# A nanobody against the helical face of HPr

The surface this nanobody covers is mostly helical: a patch of leucines and alanines, bordered by polar and charged side chains. It belongs to the target, an HPr family phosphocarrier protein from Desulfosarcina.

Target sequence: MSTRTITLQIVNALGLHARPAAQLAQLAGRAKGGVWIARGAEKINAGSLLDILTLGCMQGETITLSADDTADLDILEQMAGLVRSGFGEP

Starting nanobody: QVQLQESGGGLVQPGGSLRLSCAASGSVSSIYATGWYRQVPGKERELVATIFDDDFTVFADSARGRFTISRGNAKNTVYLQMNNLKPEDTAVYYCWSLSRSNLRKVTWGQGTQVTVSS

Predicted complex (target, then binder):
Amino acid sequence: MSTRTITLQIVNALGLHARPAAQLAQLAGRAKGGVWIARGAEKINAGSLLDILTLGCMQGETITLSADDTADLDILEQMAGLVRSGFGEP
Amino acid sequence: QVQLQESGGGLVQPGGSLRLSCAASGSVSSIYATGWYRQVPGKERELVATIFDDDFTVFADSARGRFTISRGNAKNTVYLQMNNLKPEDTAVYYCWSLSRSNLRKVTWGQGTQVTVSS
Repeated sequence: MSTRTITLQIVNALGLHARPAAQLAQLAGRAKGGVWIARGAEKINAGSLLDILTLGCMQGETITLSADDTADLDILEQMAGLVRSGFGEP
Repeated sequence: QVQLQESGGGLVQPGGSLRLSCAASGSVSSIYATGWYRQVPGKERELVATIFDDDFTVFADSARGRFTISRGNAKNTVYLQMNNLKPEDTAVYYCWSLSRSNLRKVTWGQGTQVTVSS
């Protein structure tokens, strides 16, 4: 069982489109270990912009963020903050 | 269908520059994003730079400040200008594109080798 997961709902109208996906991927790319985004049974590497875009997450959908390494908890919290704020979008 | 053709790779000394081209053909009107990944054998591929259909751009930390990405309107071509190249930039660079008509399907180019060596 992962020791560090955060479950969140997508709140911005356009969901994980271009800019939100890029913001998440850039932040996750700084991680020392694996950082993941899951929707249902689908789990992808959060450092991969293409994988985030292909998830196709829309407003109202639930995602789970996780990190393999406790050194990456700050990154995980920053990613959660972006999601909670709707990436600064309506 | 979209097809991608990379060019511009080669051998360059550290500190040098290269300009990669990614020419798209076929059903290009719905292209949403175009960008570059690079692959060092035995490592996970790394997203280098992306340009979206509204000209928003994203760069990996390793490329920020050294690389730029741009679009040529007339030819459906995306360019990656790589400056101040370092040995760690040595990789196969793959162009990719994503269409609005199917956000779950990525089109890949064949790859072009960049080697930075003295």

All structures here are computer models, and the effects on binding are predicted from them, not measured. Residues are numbered sequentially along each chain, without an antibody scheme.

At the start, binder Leu47, Thr50 and Phe52 surround target Leu49, while binder Tyr37, Trp96, Val106 and Trp108 gather at target Leu50. Binder Asp54 and Asp61 form salt bridges with target Arg19 and Arg30, respectively. Each candidate is built on, and compared with, the baseline, meaning the best design so far.

## Side chains of the CDR loops

F52Y+F56Y, in CDR2, is predicted to impair binding. In the baseline, binder Phe52 lies against target Ala18 and Leu49, and binder Phe56 against target Arg19. The added hydroxyls may be costly to bury, but the candidate cannot be placed reliably, and neither mutation can be blamed alone.

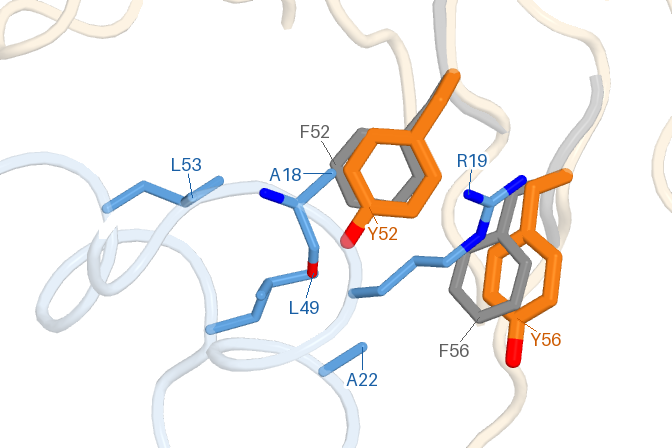
F52Y+F56Y overlaid on the baseline pose near target Ala18, Arg19 and Leu49, with old side chains gray, new ones orange and target residues blue. These views use one predicted model apiece and draw its polar contacts as dashes; the text goes by what most predictions agree on, which may be fewer bonds.

With R104L, in CDR3, predicted binding is weaker. Binder Arg104 forms a salt bridge with target Glu42 and a hydrogen bond to the backbone of target Leu55, although it sits near the like charge of target Arg39. Leucine's placement is uncertain, but losing those polar bonds plausibly outweighs any relief from repulsion.

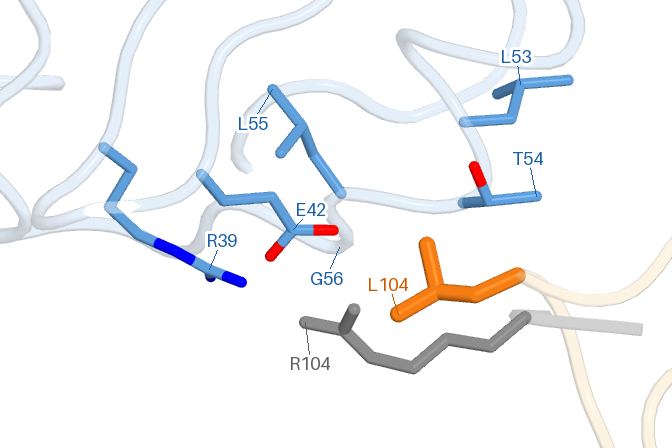
R104L overlaid on the baseline pose, with target Arg39, Glu42 and Leu55.

V106S is expected to reduce affinity. Binder Val106, in CDR3, rests against target Leu50, and serine offers less nonpolar surface to such a neighbor. That reading is tentative, since the model finds no dependable arrangement.

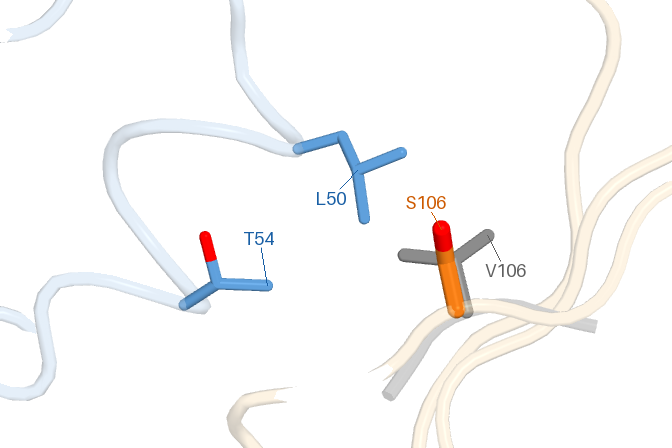
V106S beside target Leu50 and Thr54.

R104W is predicted to be damaging. The new complex is poorly defined, but a neutral indole cannot replace arginine's salt bridge to target Glu42, suggesting that bulk is no substitute for charge.

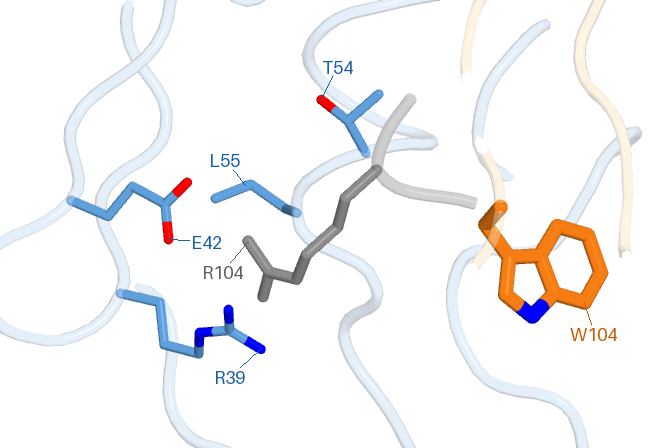
R104W superimposed on the baseline pose, with target Arg39, Glu42 and Leu55.

F56Q weakens predicted binding. A flexible amide replaces the binder ring lying against target Arg19. Aromatic faces often suit arginine's flat guanidinium group, which may explain the loss, though glutamine's contacts remain unresolved.

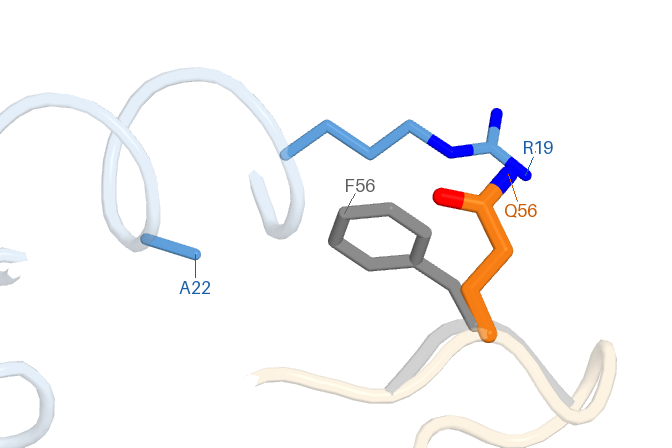
F56Q overlaid on the baseline pose, with target Arg19 and Ala22.

The pair Y32T+L98M is expected to reduce affinity. Binder Tyr32, in CDR1, touches target Ala18 and hydrogen-bonds to its backbone, while binder Leu98, in CDR3, meets target Leu53. Threonine may be too short, or methionine a poorer fit; the candidate yields no trustworthy structure, and the effects cannot be separated.

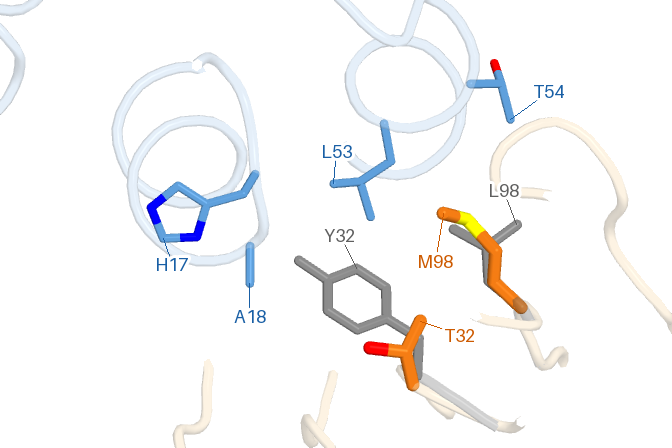
Y32T+L98M overlaid on the baseline pose, with target Ala18 and Leu53.

For L103W+R104Q, predicted binding is weaker. Binder Leu103 only grazes target Leu53 and Thr54, and where the new side chains settle is unclear. Removing the charge that pairs with target Glu42 is a plausible cause, though the tryptophan may contribute.

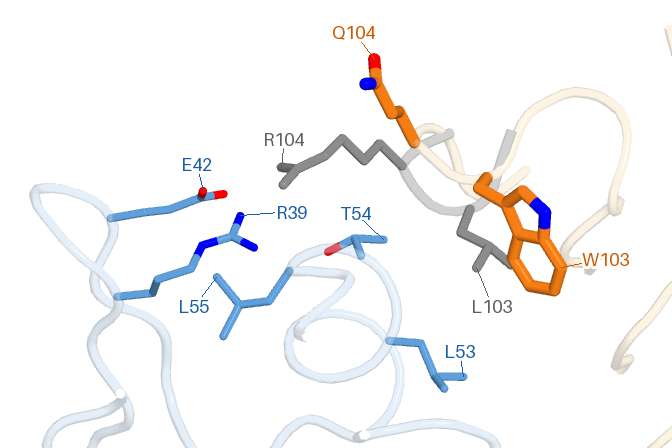
L103W+R104Q superimposed on the baseline pose, with target Glu42, Leu53 and Thr54.

F56G is predicted to impair binding. Glycine leaves no side chain to cover target Arg19 and may loosen CDR2. No reliable complex emerges, but the result again suggests that the ring matters.

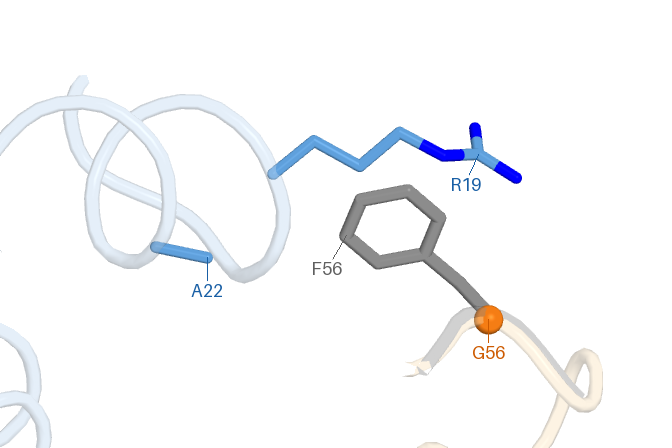
F56G overlaid on the baseline pose, with target Arg19 and Ala22.

F56W+V58D is predicted to improve binding and becomes the baseline. Where phenylalanine meets only target Arg19, binder Trp56 spreads across target Ala18, Arg19 and Ala22. Binder position 58 trades a glancing touch on target Ala22 for packing against target Leu49. Elsewhere, binder Leu98 gains contact with target Thr54, and binder Tyr32 stops packing against target Ala18. The broader ring is an appealing explanation, but this pair does not isolate it.

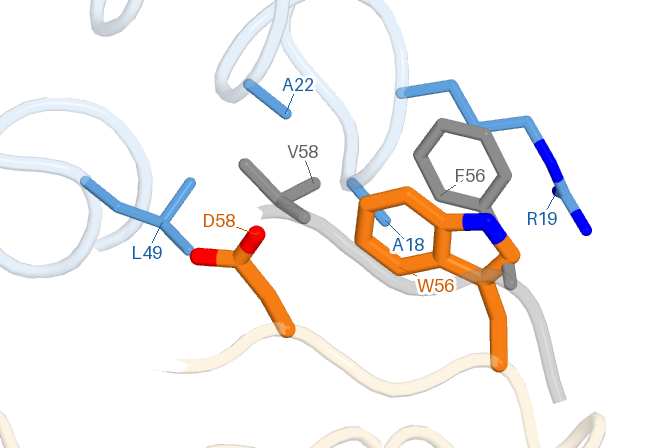
F56W+V58D with target Ala18, Arg19, Ala22 and Leu49.

## CDR3 along the target's Leu50 to Thr54 stretch

On this baseline, V106M is predicted to be severely damaging. A compact, branched side chain near target Leu50 gives way to a longer one. Methionine may lack room in these particular surroundings, but the model is too uncertain to show a clash.

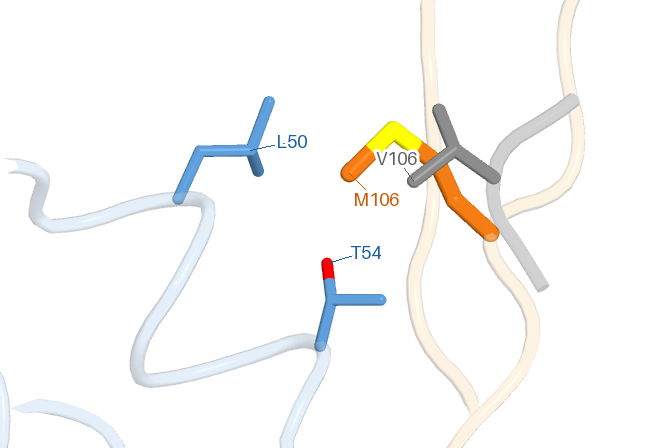
V106M beside target Leu50 and Thr54.

W96V is expected to enhance affinity greatly, and it is carried forward. Binder Trp96 presses against target Leu50, whereas valine hardly reaches it. The gains appear at binder Tyr37, in the framework, which now packs against target Ser48 and hydrogen-bonds to target Ser48 and Asp51.

Some contacts disappear: binder Tyr37 with target Leu50, binder Leu98 with target Thr54, and the hydrogen bond from binder Tyr32 to target Ala18. A reasonable inference is that removing the bulky indole lets the framework seat better. A residue can touch the target and still obstruct a more favorable fit.

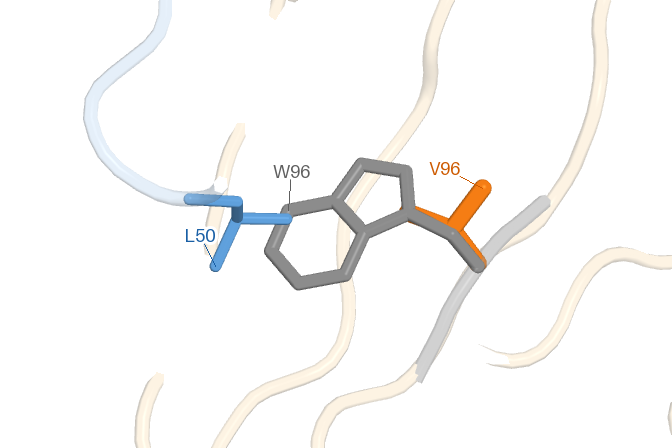
W96V beside target Leu50, with the previous binder overlaid on the new pose.

With S99L+V106M, predicted binding is stronger, and both mutations join the baseline. Binder position 99 has no consistent target contact before or after. Binder Met106 packs against target Thr54, which Val106 by now only brushes. Binder Tyr37 also regains target Leu50, and binder Glu44 meets target Trp36. W96V may have made room for the previously unfavorable methionine, although an indirect contribution from S99L cannot be excluded.

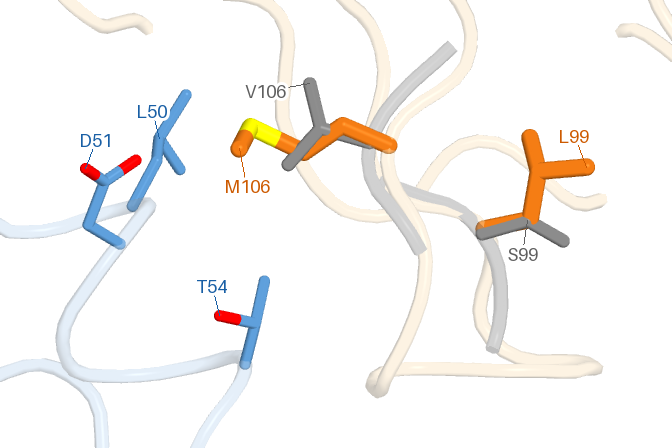
S99L+V106M with target Leu50, Asp51 and Thr54.

L98V is predicted to impair binding. Binder Leu98 sits against target Leu50 and Leu53, while valine merely skims target Leu50 and Thr54. Target Leu53 loses binder Phe52 and gains binder Tyr32. Binder Arg104 shifts its hydrogen bond from the backbone of target Thr54 to that of Leu55, and stops packing against the latter. Valine seems too short to fill this nonpolar site.

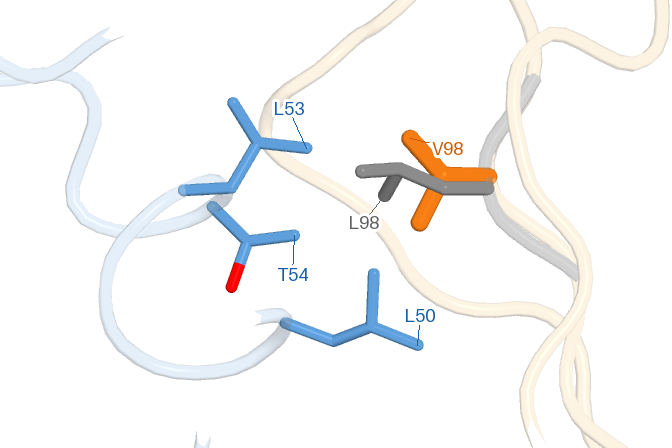
L98V with target Leu50, Leu53 and Thr54.

L103N is predicted to be tolerated, leaving binding about the same, and the baseline keeps its leucine. Either side chain makes only marginal contact with target Leu53 and Thr54, which probably explains why polarity matters little here.

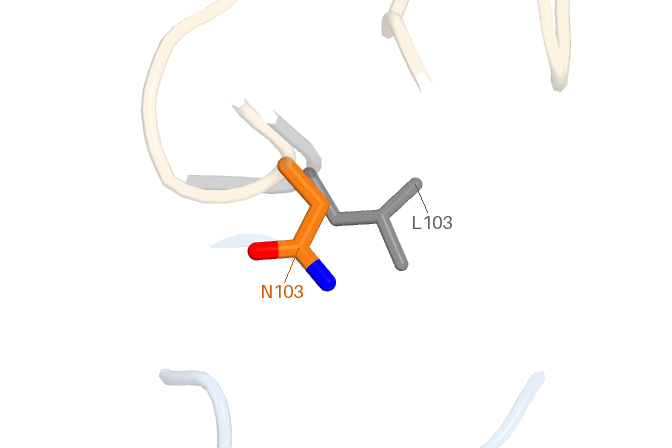
L103N, with no target residue near enough to be drawn.

## CDR2 and CDR3 across the leucine patch and its rim

T50W+F52L is expected to reduce affinity sharply. Binder Thr50 fits against target Leu49 and Leu50, and binder Phe52 spans target Ala18, Leu49 and Leu53. Tryptophan could overfill the first site while leucine underfills the second, but the candidate has no credible placement to confirm either idea.

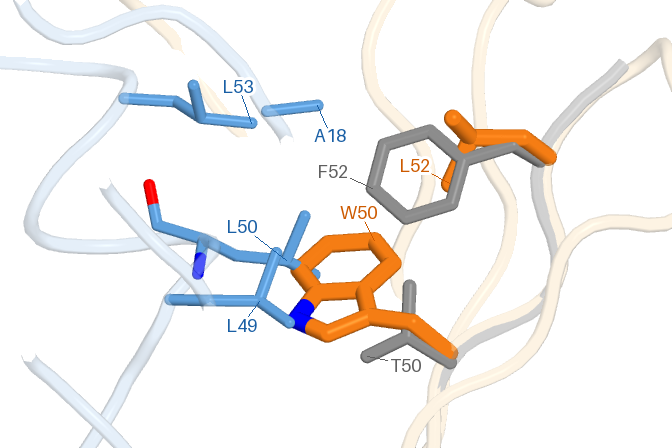
T50W+F52L overlaid on the baseline pose, with target Ala18, Leu49, Leu50 and Leu53.

Predicted binding is much weaker with L98V+R104Y. Binder Val98 makes only faint contact with the target's leucines. Binder Tyr104 lies against target Gly56, giving up arginine's salt bridge to target Glu42, hydrogen bond to target Thr54 and packing with target Leu55. Binder Phe52 and Met106 lose target Leu53 and Thr54, respectively, although binder Asp54 regains its salt bridge to target Arg19. The drop exceeds that of L98V alone, pointing to an added cost of replacing arginine.

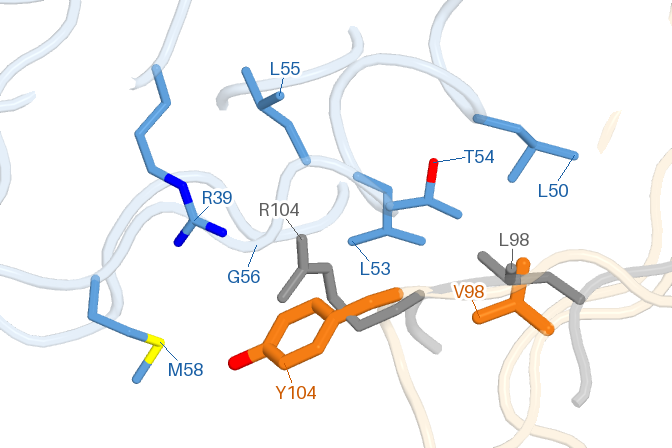
L98V+R104Y with target Leu50, Leu53, Thr54, Leu55 and Gly56.

W56Y is predicted to be damaging. Tryptophan's coverage of target Ala18, Arg19 and Ala22 shrinks to a light touch on Ala22, and binder Glu44 loses target Trp36. This single mutation supports a role for the broad indole that a smaller ring does not fill.

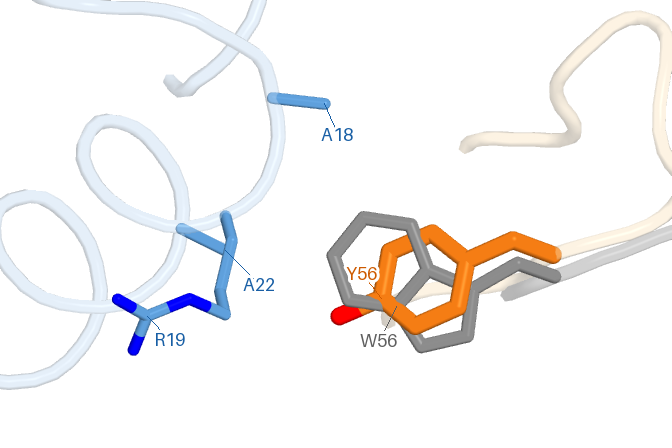
W56Y with target Ala18, Arg19 and Ala22.

W56Q+F59H is predicted to impair binding severely. Neither new side chain keeps a stable target contact, and binder Phe52 loses target Leu53. Since binder Phe59 only grazes target Gln26, the missing indole is the likelier cause, though the pair does not prove it.

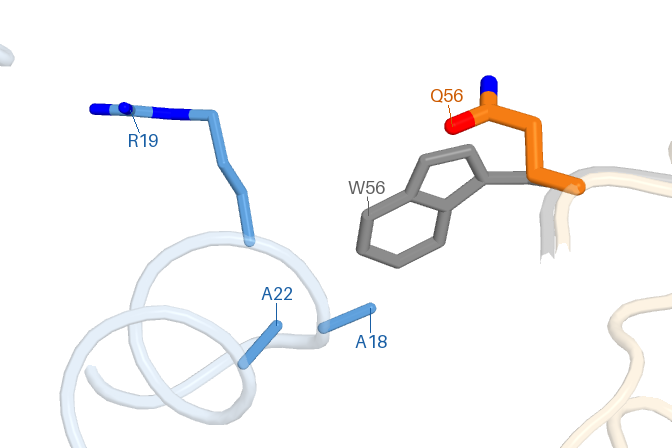
W56Q with target Ala18, Arg19 and Ala22.

## The interface as a whole

The best design carries F56W+V58D+W96V+S99L+V106M. Its predicted binding is far stronger than the starting nanobody's, and its interface is modelled with confidence.

Final sequence: QVQLQESGGGLVQPGGSLRLSCAASGSVSSIYATGWYRQVPGKERELVATIFDDDWTDFADSARGRFTISRGNAKNTVYLQMNNLKPEDTAVYYCVSLLRSNLRKMTWGQGTQVTVSS

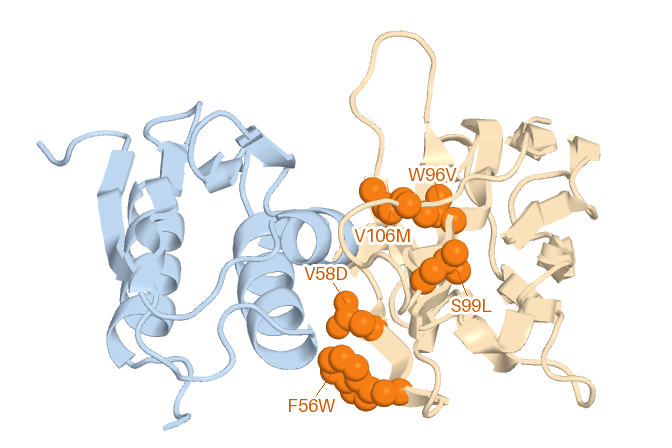
The whole final complex, with the target pale blue, the binder pale orange and side chains that differ from the start as orange spheres.

The predictions favor closely fitted cover for target Leu49, Leu50 and Leu53, supplied by binder Leu47, compact Thr50, aromatic Phe52 and Leu98. They favor a broad tryptophan at binder position 56, over target Ala18, Arg19 and Ala22, and a small valine at binder position 96, with binder Tyr37 hydrogen-bonding to target Ser48 and Asp51. At the rim, binder Arg104 pairs with target Glu42, and binder Asp61, never varied, with target Arg30.

Binder Asp58, Leu99 and Met106 are supported only as members of pairs, while binder position 103 accepts leucine or asparagine. On the binder, the predictions argue against smaller or more polar side chains at 56, shortening Leu98, removing the charge at 104, reshaping 50 and 52 together, and introducing Met106 while bulky Trp96 remains.